The target was a tetratrico peptide repeat group 5 domain-containing protein from Bacillales.

Target sequence: MNTKSNFRERLNKAIALREDGRAKQDMAILKEARDLLLNMSKDHPDNAEINYQIGIAYDNSGLNNKAIPYYVKSIDQGLSGSDLQRCLFGLKACSAPLSIRIFACGGFST

Starting antibody Fv, numbered sequentially along each chain: VH: QVQLLESGAELARPGASVKLSCKASGYTSPNIVIQWVRQRPGQGLEWIGAILIDKGPTRYSQKFKGKATLTADTSSSTASMQLSSLASEDSAVYYCARGILGFQYWGQGTSVTVSS VL: DIQMTQSPSSLSASLGGKVTITCKANQDIRYDVAWYQHKPGKGPRLLIYYADYLNSGISSRFSGSGSGRDYSFSISNLEPEDAATYYCLQTYGATATFGGGTKLEIK

Computed backbone of the complex, before any changes:
Amino acid sequence: MNTKSNFRERLNKAIALREDGRAKQDMAILKEARDLLLNMSKDHPDNAEINYQIGIAYDNSGLNNKAIPYYVKSIDQGLSGSDLQRCLFGLKACSAPLSIRIFACGGFST
Amino acid sequence: QVQLLESGAELARPGASVKLSCKASGYTSPNIVIQWVRQRPGQGLEWIGAILIDKGPTRYSQKFKGKATLTADTSSSTASMQLSSLASEDSAVYYCARGILGFQYWGQGTSVTVSS
Amino acid sequence: DIQMTQSPSSLSASLGGKVTITCKANQDIRYDVAWYQHKPGKGPRLLIYYADYLNSGISSRFSGSGSGRDYSFSISNLEPEDAATYYCLQTYGATATFGGGTKLEIK
């Protein structure tokens, strides 16, 4: 059994579906992608990348308030690289609460 | 697993200062925010302040400005709170906690008793 | 600092019943409220965060709701272990603020 390959394949398919939904501005496709990611998060509750992608899926659907907890959780779980930079931008664009901007975003601003 | 270990109980005289510590362990993120909360006997919970260990930004409840001073040592992942000019109303259990949207992890509490 | 008014300050309820506790902020806090259980001799326990997200390992008997300034927290199918003091906490502003607490007694 190749659990590592299966995990990456599942995640890549969910990401591709989310990107398709965003490009088409199709809320049903975005919901389908989000539901796949939420299901994956049950098996991988501490995975920063999955939580980040759930945040983006909510953001792409215009559900910005629902995205905020997932963005914060992904940062707490060690999100890094370009994903972290996009996550920080997303929190700012959502007008995230001041405590989040001070403590979650401020740790990486300088 | 995340753990917060607080320093031991303190007995102090009025006018003195004490320094409480909170050591964080078992985390995977360098972004460690430590919150400080107290409960006086028969009273509710009061938020004192918060500090980001690595970079040291702090925030204080207006009530505790001038009373509490938060510091951190990044190398040991330890946050500290100094309470100054102690008075009897500062007798309480003091908690440290970790989290931003919800404080999921809590220390065991440190009792501070101020008596003449 | 944002003010949080929690109601009621105490209440008593029967096993198997349901209770609801409210918190009102003096400004919009955009879902940034958490709910804690606190028992004597123990540290507080996070139940709900960001208005309606259930913390990991917490029973679905606990729930939260609300928007703007007005938030509610409910416990269904009350059990003896639910006897505790409950607190809301806003973290929307630069500082955080607890509500005054609600002492729940189970008959």
């Amino acid at each position: 059994m190749n659990t590592k390959s299966n995990f990456r394949e599942r995640l890549n398919k969910a990401i591709a579906l989310r990107e398709d939904g965003r490009a088409k501005q199709d809320m049903a496709i975005l919901k389908e992608a989000r539901d796949l990611l939420l299901n994956m998060s049950k098996d991988h509750p501490d995975n920063a990348e999955i939580n980040y992608q759930i945040g983006i899926a909510y953001d792409n659907s215009g559900l910005n308030n629902k995205a905020i907890p997932y963005y914060v959780k992904s940062i707490d779980q060690g999100l890094s690289g370009s994903d972290l930079q996009r996550c920080l931008f997303g929190l700012k664009a959502c007008s995230a609460p001041l405590s989040i901007r001070i403590f979650a975003c401020g740790g990486f601003s300088t | 697993q995340v753990q917060l270990l607080e320093s031991g109980a303190e007995l102090a005289r009025p006018g003195a200062s004490v320094k409480l510590s909170c050591k964080a362990s078992g985390y995977t993120s360098p972004n460690i925010v430590i919150q400080w909360v107290r409960q006086r006997p028969g009273q509710g919970l009061e938020w004192i302040g918060a500090i980001l260990i690595d970079k040291g930004p702090t925030r204080y409840s207006q009530k505790f400005k001038g009373k509490a001073t938060l510091t951190a040592d990044t190398s040991s992942s330890t946050a500290s709170m100094q309470l100054s000019s102690l008075a009897s109303e500062d007798s309480a259990v003091y908690y440290c906690a970790r989290g931003i949207l919800g404080f999921q992890y809590w220390g065991q509490g440190t009792s501070v008793t101020v008596s003449s | 600092d944002i003010q949080m008014t929690q109601s009621p300050s105490s209440l008593s309820a029967s096993l198997g019943g349901k209770v609801t506790i409210t918190c009102k902020a003096n400004q919009d806090i955009r879902y940034d409220v958490a709910w804690y259980q606190h028992k004597p001799g123990k540290g507080p326990r996070l139940l709900i965060y960001y208005a309606d997200y259930l913390n990991s390992g917490i029973s679905s008997r606990f729930s939260g709701s609300g928007s703007g300034r007005d938030y509610s927290f409910s416990i269904s199918n009350l059990e003896p272990e639910d006897a505790a003091t409950y607190y809301c906490l806003q973290t929307y502003g630069a500082t955080a603020t607890f509500g005054g607490g609600t002492k729940l007694e189970i008959k």

All structures and binding outcomes here were predicted by computation, not measured.

Carrying heavy I100L and light G93A, the first design was predicted to bind more strongly than the starting antibody, and it became the reference. In CDR-H3, leucine kept isoleucine's hydrophobic contacts with target F103 and A104 but gave up target I100. Light 93 only grazed target L98 and S99, before and after. The contacts did not explain the gain.

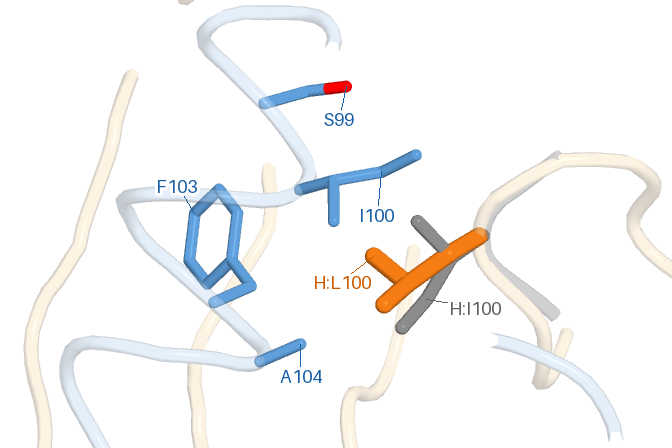
Heavy I100L beside target S99, I100, F103 and A104, with the old side chain gray, the new one orange and target residues blue. Dashes in these pictures mark polar contacts in a single prediction; a bond that most other predictions lack is treated as absent in the text.

After light Y31R, the binder was predicted to hold the target far more loosely than the reference, and the edit was dropped. The CDR-L1 tyrosine had rested against target N65, whereas the arginine variant could not be placed reliably. A flexible, charged side chain was perhaps a poor substitute for a flat ring.

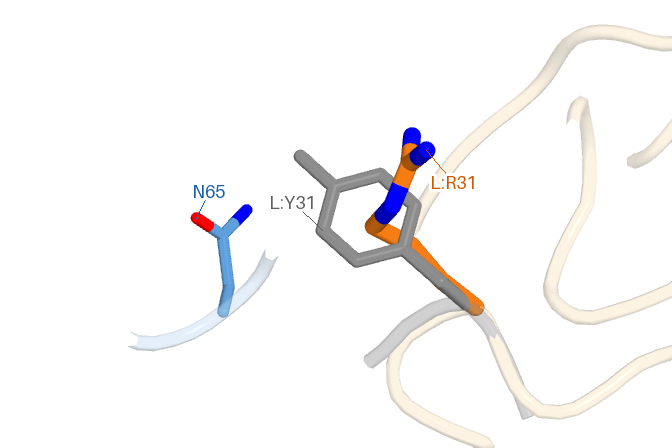
Light Y31R with target N65.

Heavy P57I with light T91N helped predicted binding, and this design became the reference. The CDR-H2 proline had brushed target I102 and F103, and isoleucine extended that light contact to G106. Light 91 kept its backbone hydrogen bond to target S99, while heavy K55 regained a contact with target G107. Broader coverage of this helix may have helped, though neither edit was tested alone.

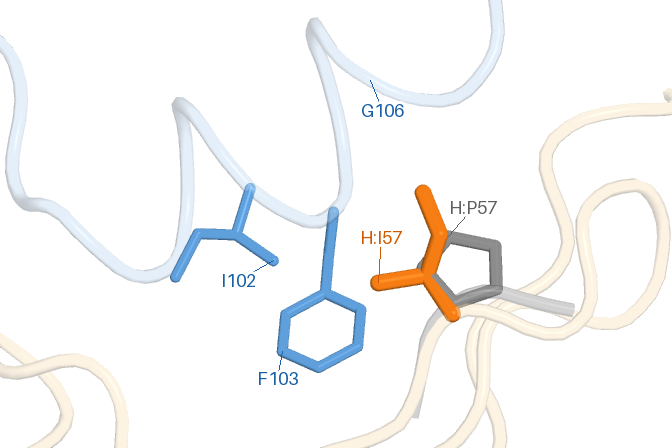
Heavy P57I with target I102, F103 and G106.

Predicted affinity for the heavy A50G, light A94R design went down, so the reference stood. Without alanine's methyl group, heavy 50 hardly reached target F103. The CDR-L3 arginine kept alanine's contact with target L98 and added I102, but brought a charge to hydrophobic neighbors. Either change could have been costly.

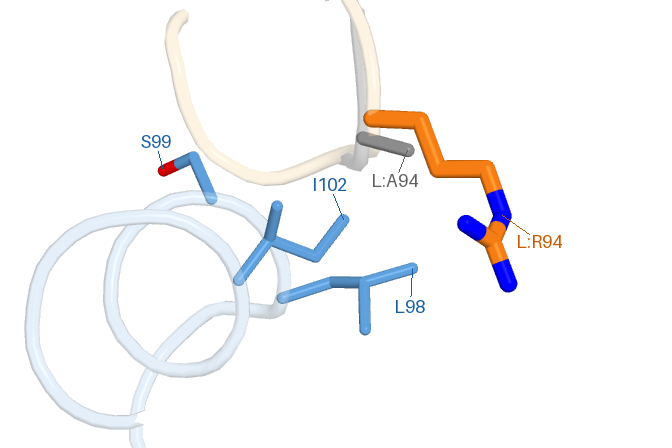
Light A94R with target L98, S99 and I102.

With light D32Y and light A94L, the binder was probably far weaker than the reference, and neither edit was kept. Tyrosine added target I100 to aspartate's contact with P97, and leucine added target S99 to alanine's contact with L98. Across the interface, heavy T28 and S29 lost target D76, and heavy N31 lost its hydrogen bond to the target F103 backbone. The extra bulk may have shifted the whole antibody.

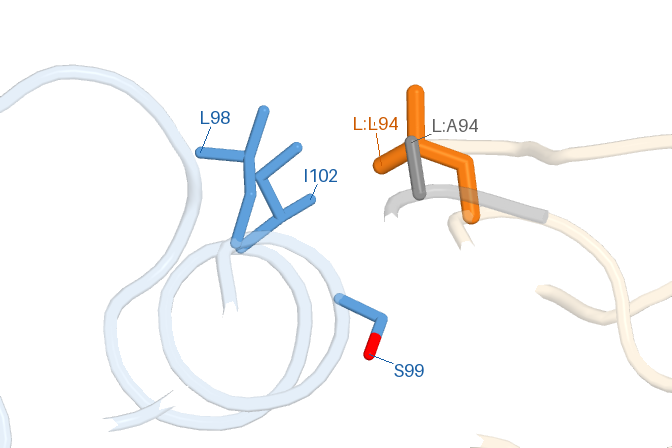
Light A94L with target L98, S99 and I102.

After heavy T28Q and light Y31V, the modelled grip was looser than the reference's, and the pair was discarded. Threonine had hydrogen-bonded to the target D76 backbone and tyrosine had lain against target N65, but neither replacement made a lasting contact. The salt bridge from heavy R98 to target D76 also disappeared. As with arginine, losing the ring at light 31 may have mattered.

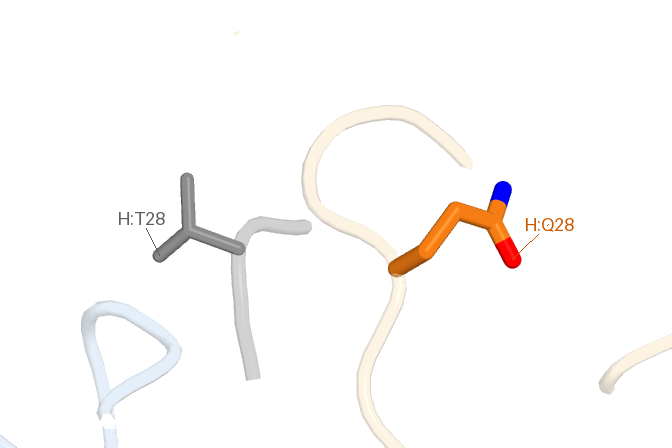
Heavy T28Q, with the old binder laid onto the new pose and no target residue close enough to draw.

Light R30S with light A93S hindered predicted binding, leaving the reference unchanged. Arginine had hydrogen-bonded to the target S95 backbone, which the much shorter serine did not reach. Light 93 still only skimmed target L98 and S99. The lost reach was a plausible cause, although heavy T28 also lost its bond to target D76.

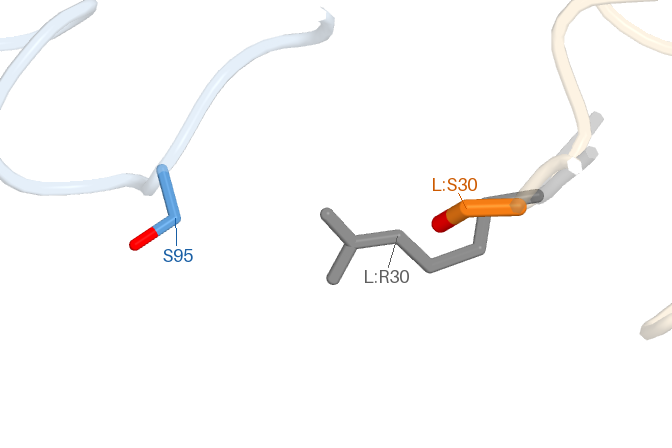
Light R30S with target S95.

Predicted affinity fell for the heavy L100T, light Y49D design, which was set aside. Threonine kept leucine's contacts with target F103 and A104, added V72 and hydrogen-bonded to D76. At light 49, in the framework, aspartate lost tyrosine's faint contacts with target P69 and K73. Heavy T28 and S29 also let go of target D76. New hydrogen bonds need not pay off, because polar groups must shed water to form them.

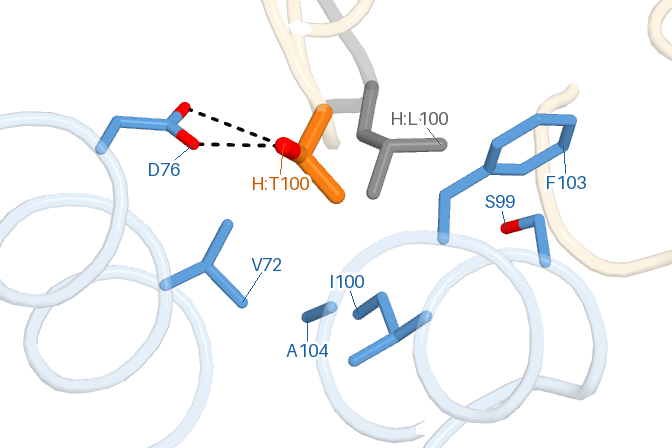
Heavy L100T with target V72, D76, S99, I100, F103 and A104.

Carrying heavy Q104A, the design was expected to bind much like the reference, and it was not adopted. Neither glutamine nor alanine engaged the target consistently, so this CDR-H3 side chain seemed to contribute little.

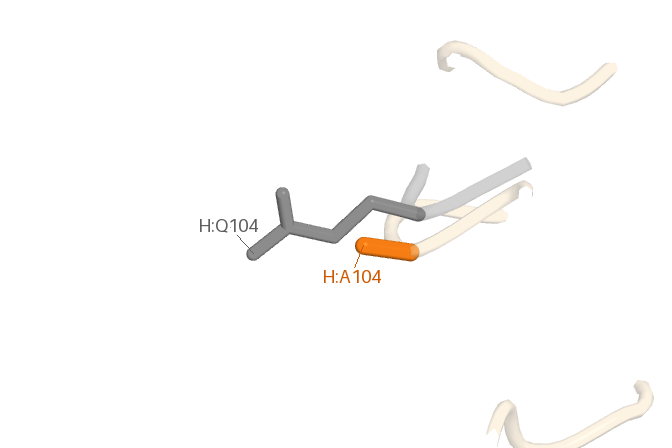
Heavy Q104A, with no target residue close enough to draw.

After heavy I51L and heavy R59F, the predicted hold was far looser, and the reference stayed. In CDR-H2, isoleucine had only brushed target F103, while arginine had lain against I102 and F103. The variant had no dependable binding geometry to examine. Arginine's long aliphatic stem can cover hydrophobic surface in ways a rigid ring may not, but the two edits could not be separated.

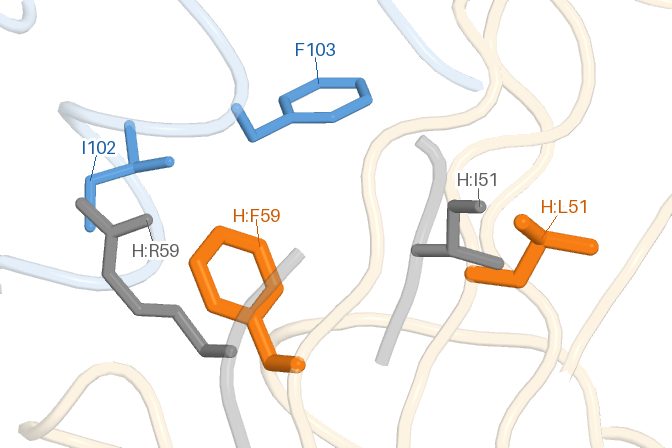
Heavy R59F and I51L with target I102 and F103.

Light Y53R with light A94L severely hindered predicted binding, and both were rejected. The CDR-L2 tyrosine had covered target P69 and Y70, a natural setting for an aromatic ring, and alanine had met target L98. The variant's position was too uncertain to assign contacts. Losing the ring, crowding at light 94, or both could have been responsible.

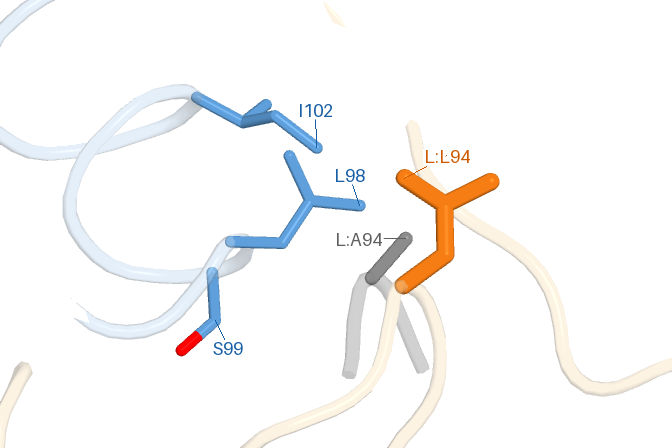
Light A94L with target L98, S99 and I102, the variant laid onto the reference pose.

Predicted affinity for the heavy V33W, heavy L100F design dropped sharply, and it went no further. Valine and leucine had both pressed against target F103, with leucine also meeting A104. No trustworthy arrangement emerged for the variant. Two large rings may have overfilled the space around the target's own phenylalanine.

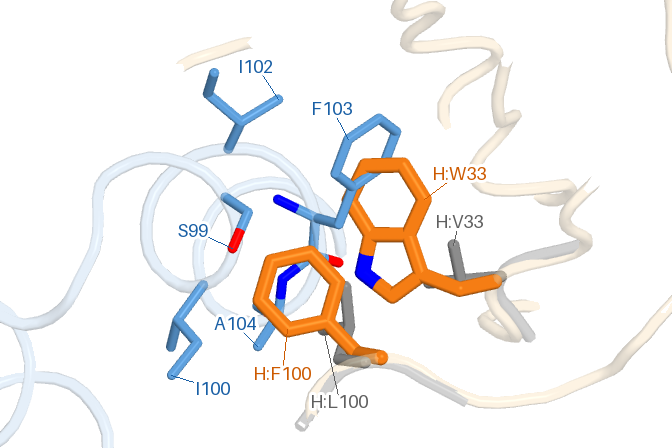
Heavy L100F and V33W with target S99, I100, I102, F103 and A104, the variant laid onto the reference pose.

Carrying light Y50F, the binder was probably no different in strength from the reference, which was retained. Removing the hydroxyl cost a hydrogen bond to target N65, but the ring still lay against N65, I68 and P69. Heavy T28 also lost its bond to target D76. Neither bond therefore appeared essential.

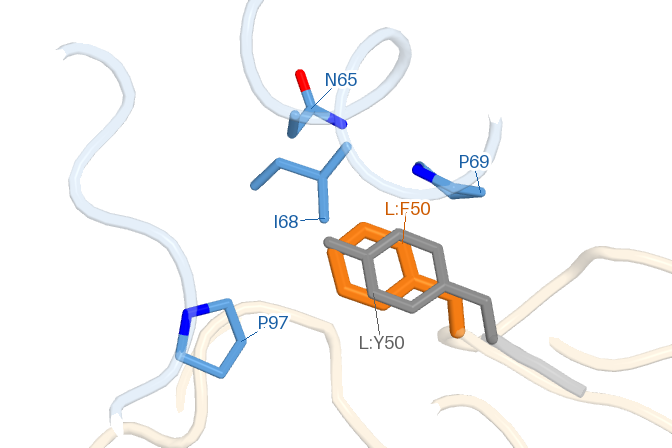
Light Y50F with target N65, I68, P69 and P97.

After heavy L52Q, the binder was predicted to hold on more tightly, and this design became the reference. Leucine had leaned on target F103, whereas glutamine lay against G107, and heavy I57 now settled onto F103. Glycine leaves its backbone exposed, which may suit a slender polar neighbor. The gain came even though heavy N31 lost its hydrogen bond to the target F103 backbone.

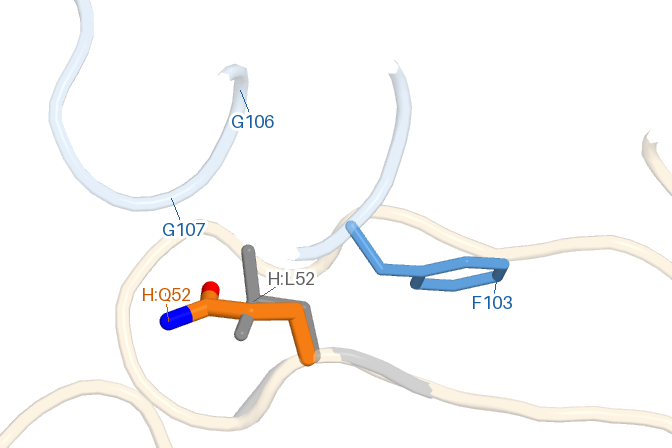
Heavy L52Q with target F103, G106 and G107.

Heavy S29R with heavy A50N greatly hindered predicted binding and was not carried forward. Arginine kept serine's hydrogen bond to the target I75 backbone and added one to L79, but rested on I75 instead of D76. Asparagine lost alanine's contact with target F103, and heavy Q52 and I57 came away from target G107 and F103. As with glycine, heavy 50 may have missed its small hydrophobic side chain.

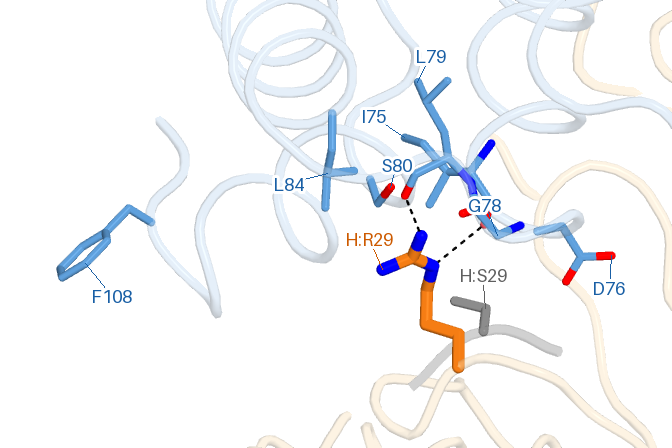
Heavy S29R with target I75, D76, G78, L79, S80, L84 and F108.

Predicted affinity went down steeply for the light N55Q, light A94L design, so the reference held. Light 55 stayed clear of the target in both forms. Leucine kept alanine's contact with target L98 and reached I102, which heavy R59 lost. Competition for that space was a plausible explanation, and every design enlarging light 94 had fared worse, though always alongside another edit.

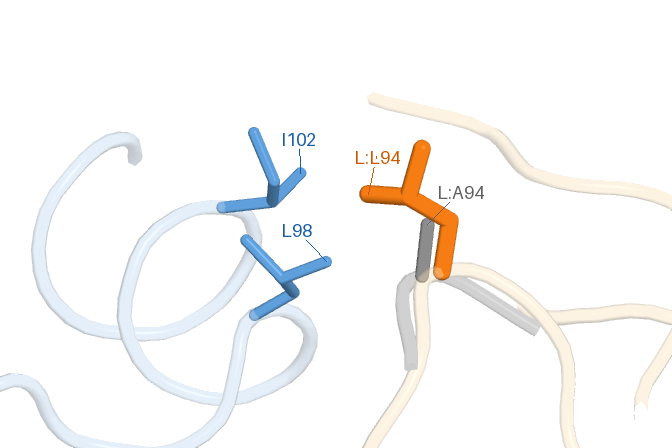
Light A94L with target L98 and I102.

Carrying heavy V33F and light Y92F, the design was probably a far weaker binder than the reference, and it was dropped. Light 92 kept its contact with target P97 and its backbone hydrogen bond with L98. At heavy 33, phenylalanine added target A104 to valine's contact with F103, but nearby heavy T28 and S29 lost target D76, and heavy N31 lost target F108. As with tryptophan, the ring may have been too large, displacing CDR-H1.

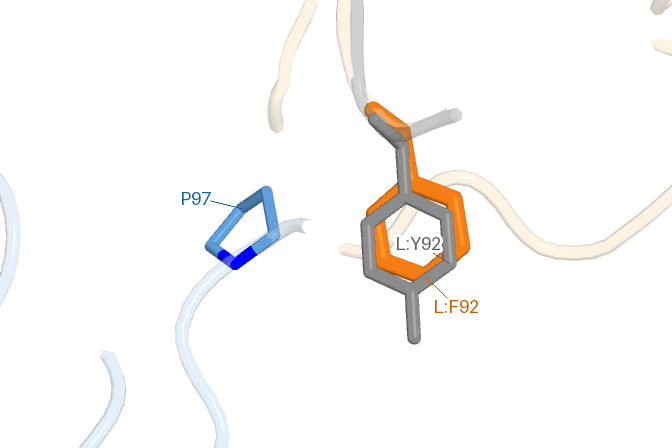
Light Y92F with target P97.

The best design overall was the reference established by heavy L52Q, which also carried heavy P57I and I100L and light T91N and G93A. It had a confidently modelled interface and was predicted to bind far better than the starting antibody.

Final sequence: VH: QVQLLESGAELARPGASVKLSCKASGYTSPNIVIQWVRQRPGQGLEWIGAIQIDKGITRYSQKFKGKATLTADTSSSTASMQLSSLASEDSAVYYCARGLLGFQYWGQGTSVTVSS VL: DIQMTQSPSSLSASLGGKVTITCKANQDIRYDVAWYQHKPGKGPRLLIYYADYLNSGISSRFSGSGSGRDYSFSISNLEPEDAATYYCLQNYAATATFGGGTKLEIK

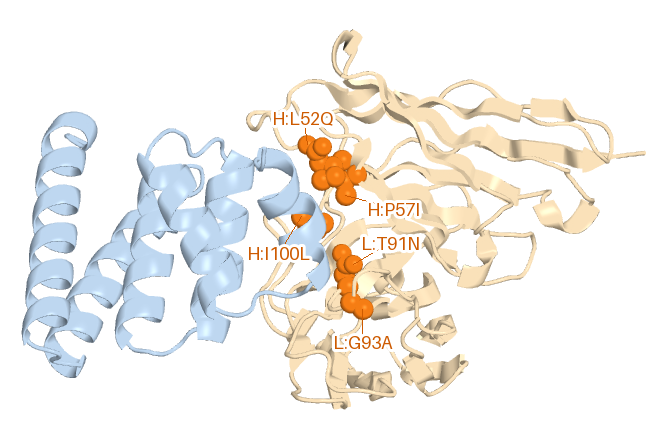
The final complex, target pale blue and binder pale orange, with side chains that differ from the start as orange spheres.

The predictions favored a close, uncrowded fit around target F103, supplied by small side chains at heavy V33 and A50, larger aliphatic ones at heavy I57 and L100, and the long heavy R59. Heavy L101 covered target P69, V72 and I100, while polar heavy Q52 suited target G107. At target D76, the favored designs kept a salt bridge from heavy R98 and the short heavy S29 alongside.

On the light chain, the predictions favored aromatic rings at 31, 50 and 53 against target N65, I68, P69 and Y70, with the hydroxyl at 50 dispensable. Light N91 and Y92 held target S99 and L98 through backbone hydrogen bonds, beside a small light A94.

The changes to avoid were extra bulk at heavy 33 or light 94, loss of the methyl side chain at heavy 50, polar or aromatic replacements at heavy 100, and removal of the light chain's contacting rings. Most of these lessons came from paired edits and remain inferences, but added contacts alone were no guide to better predicted binding.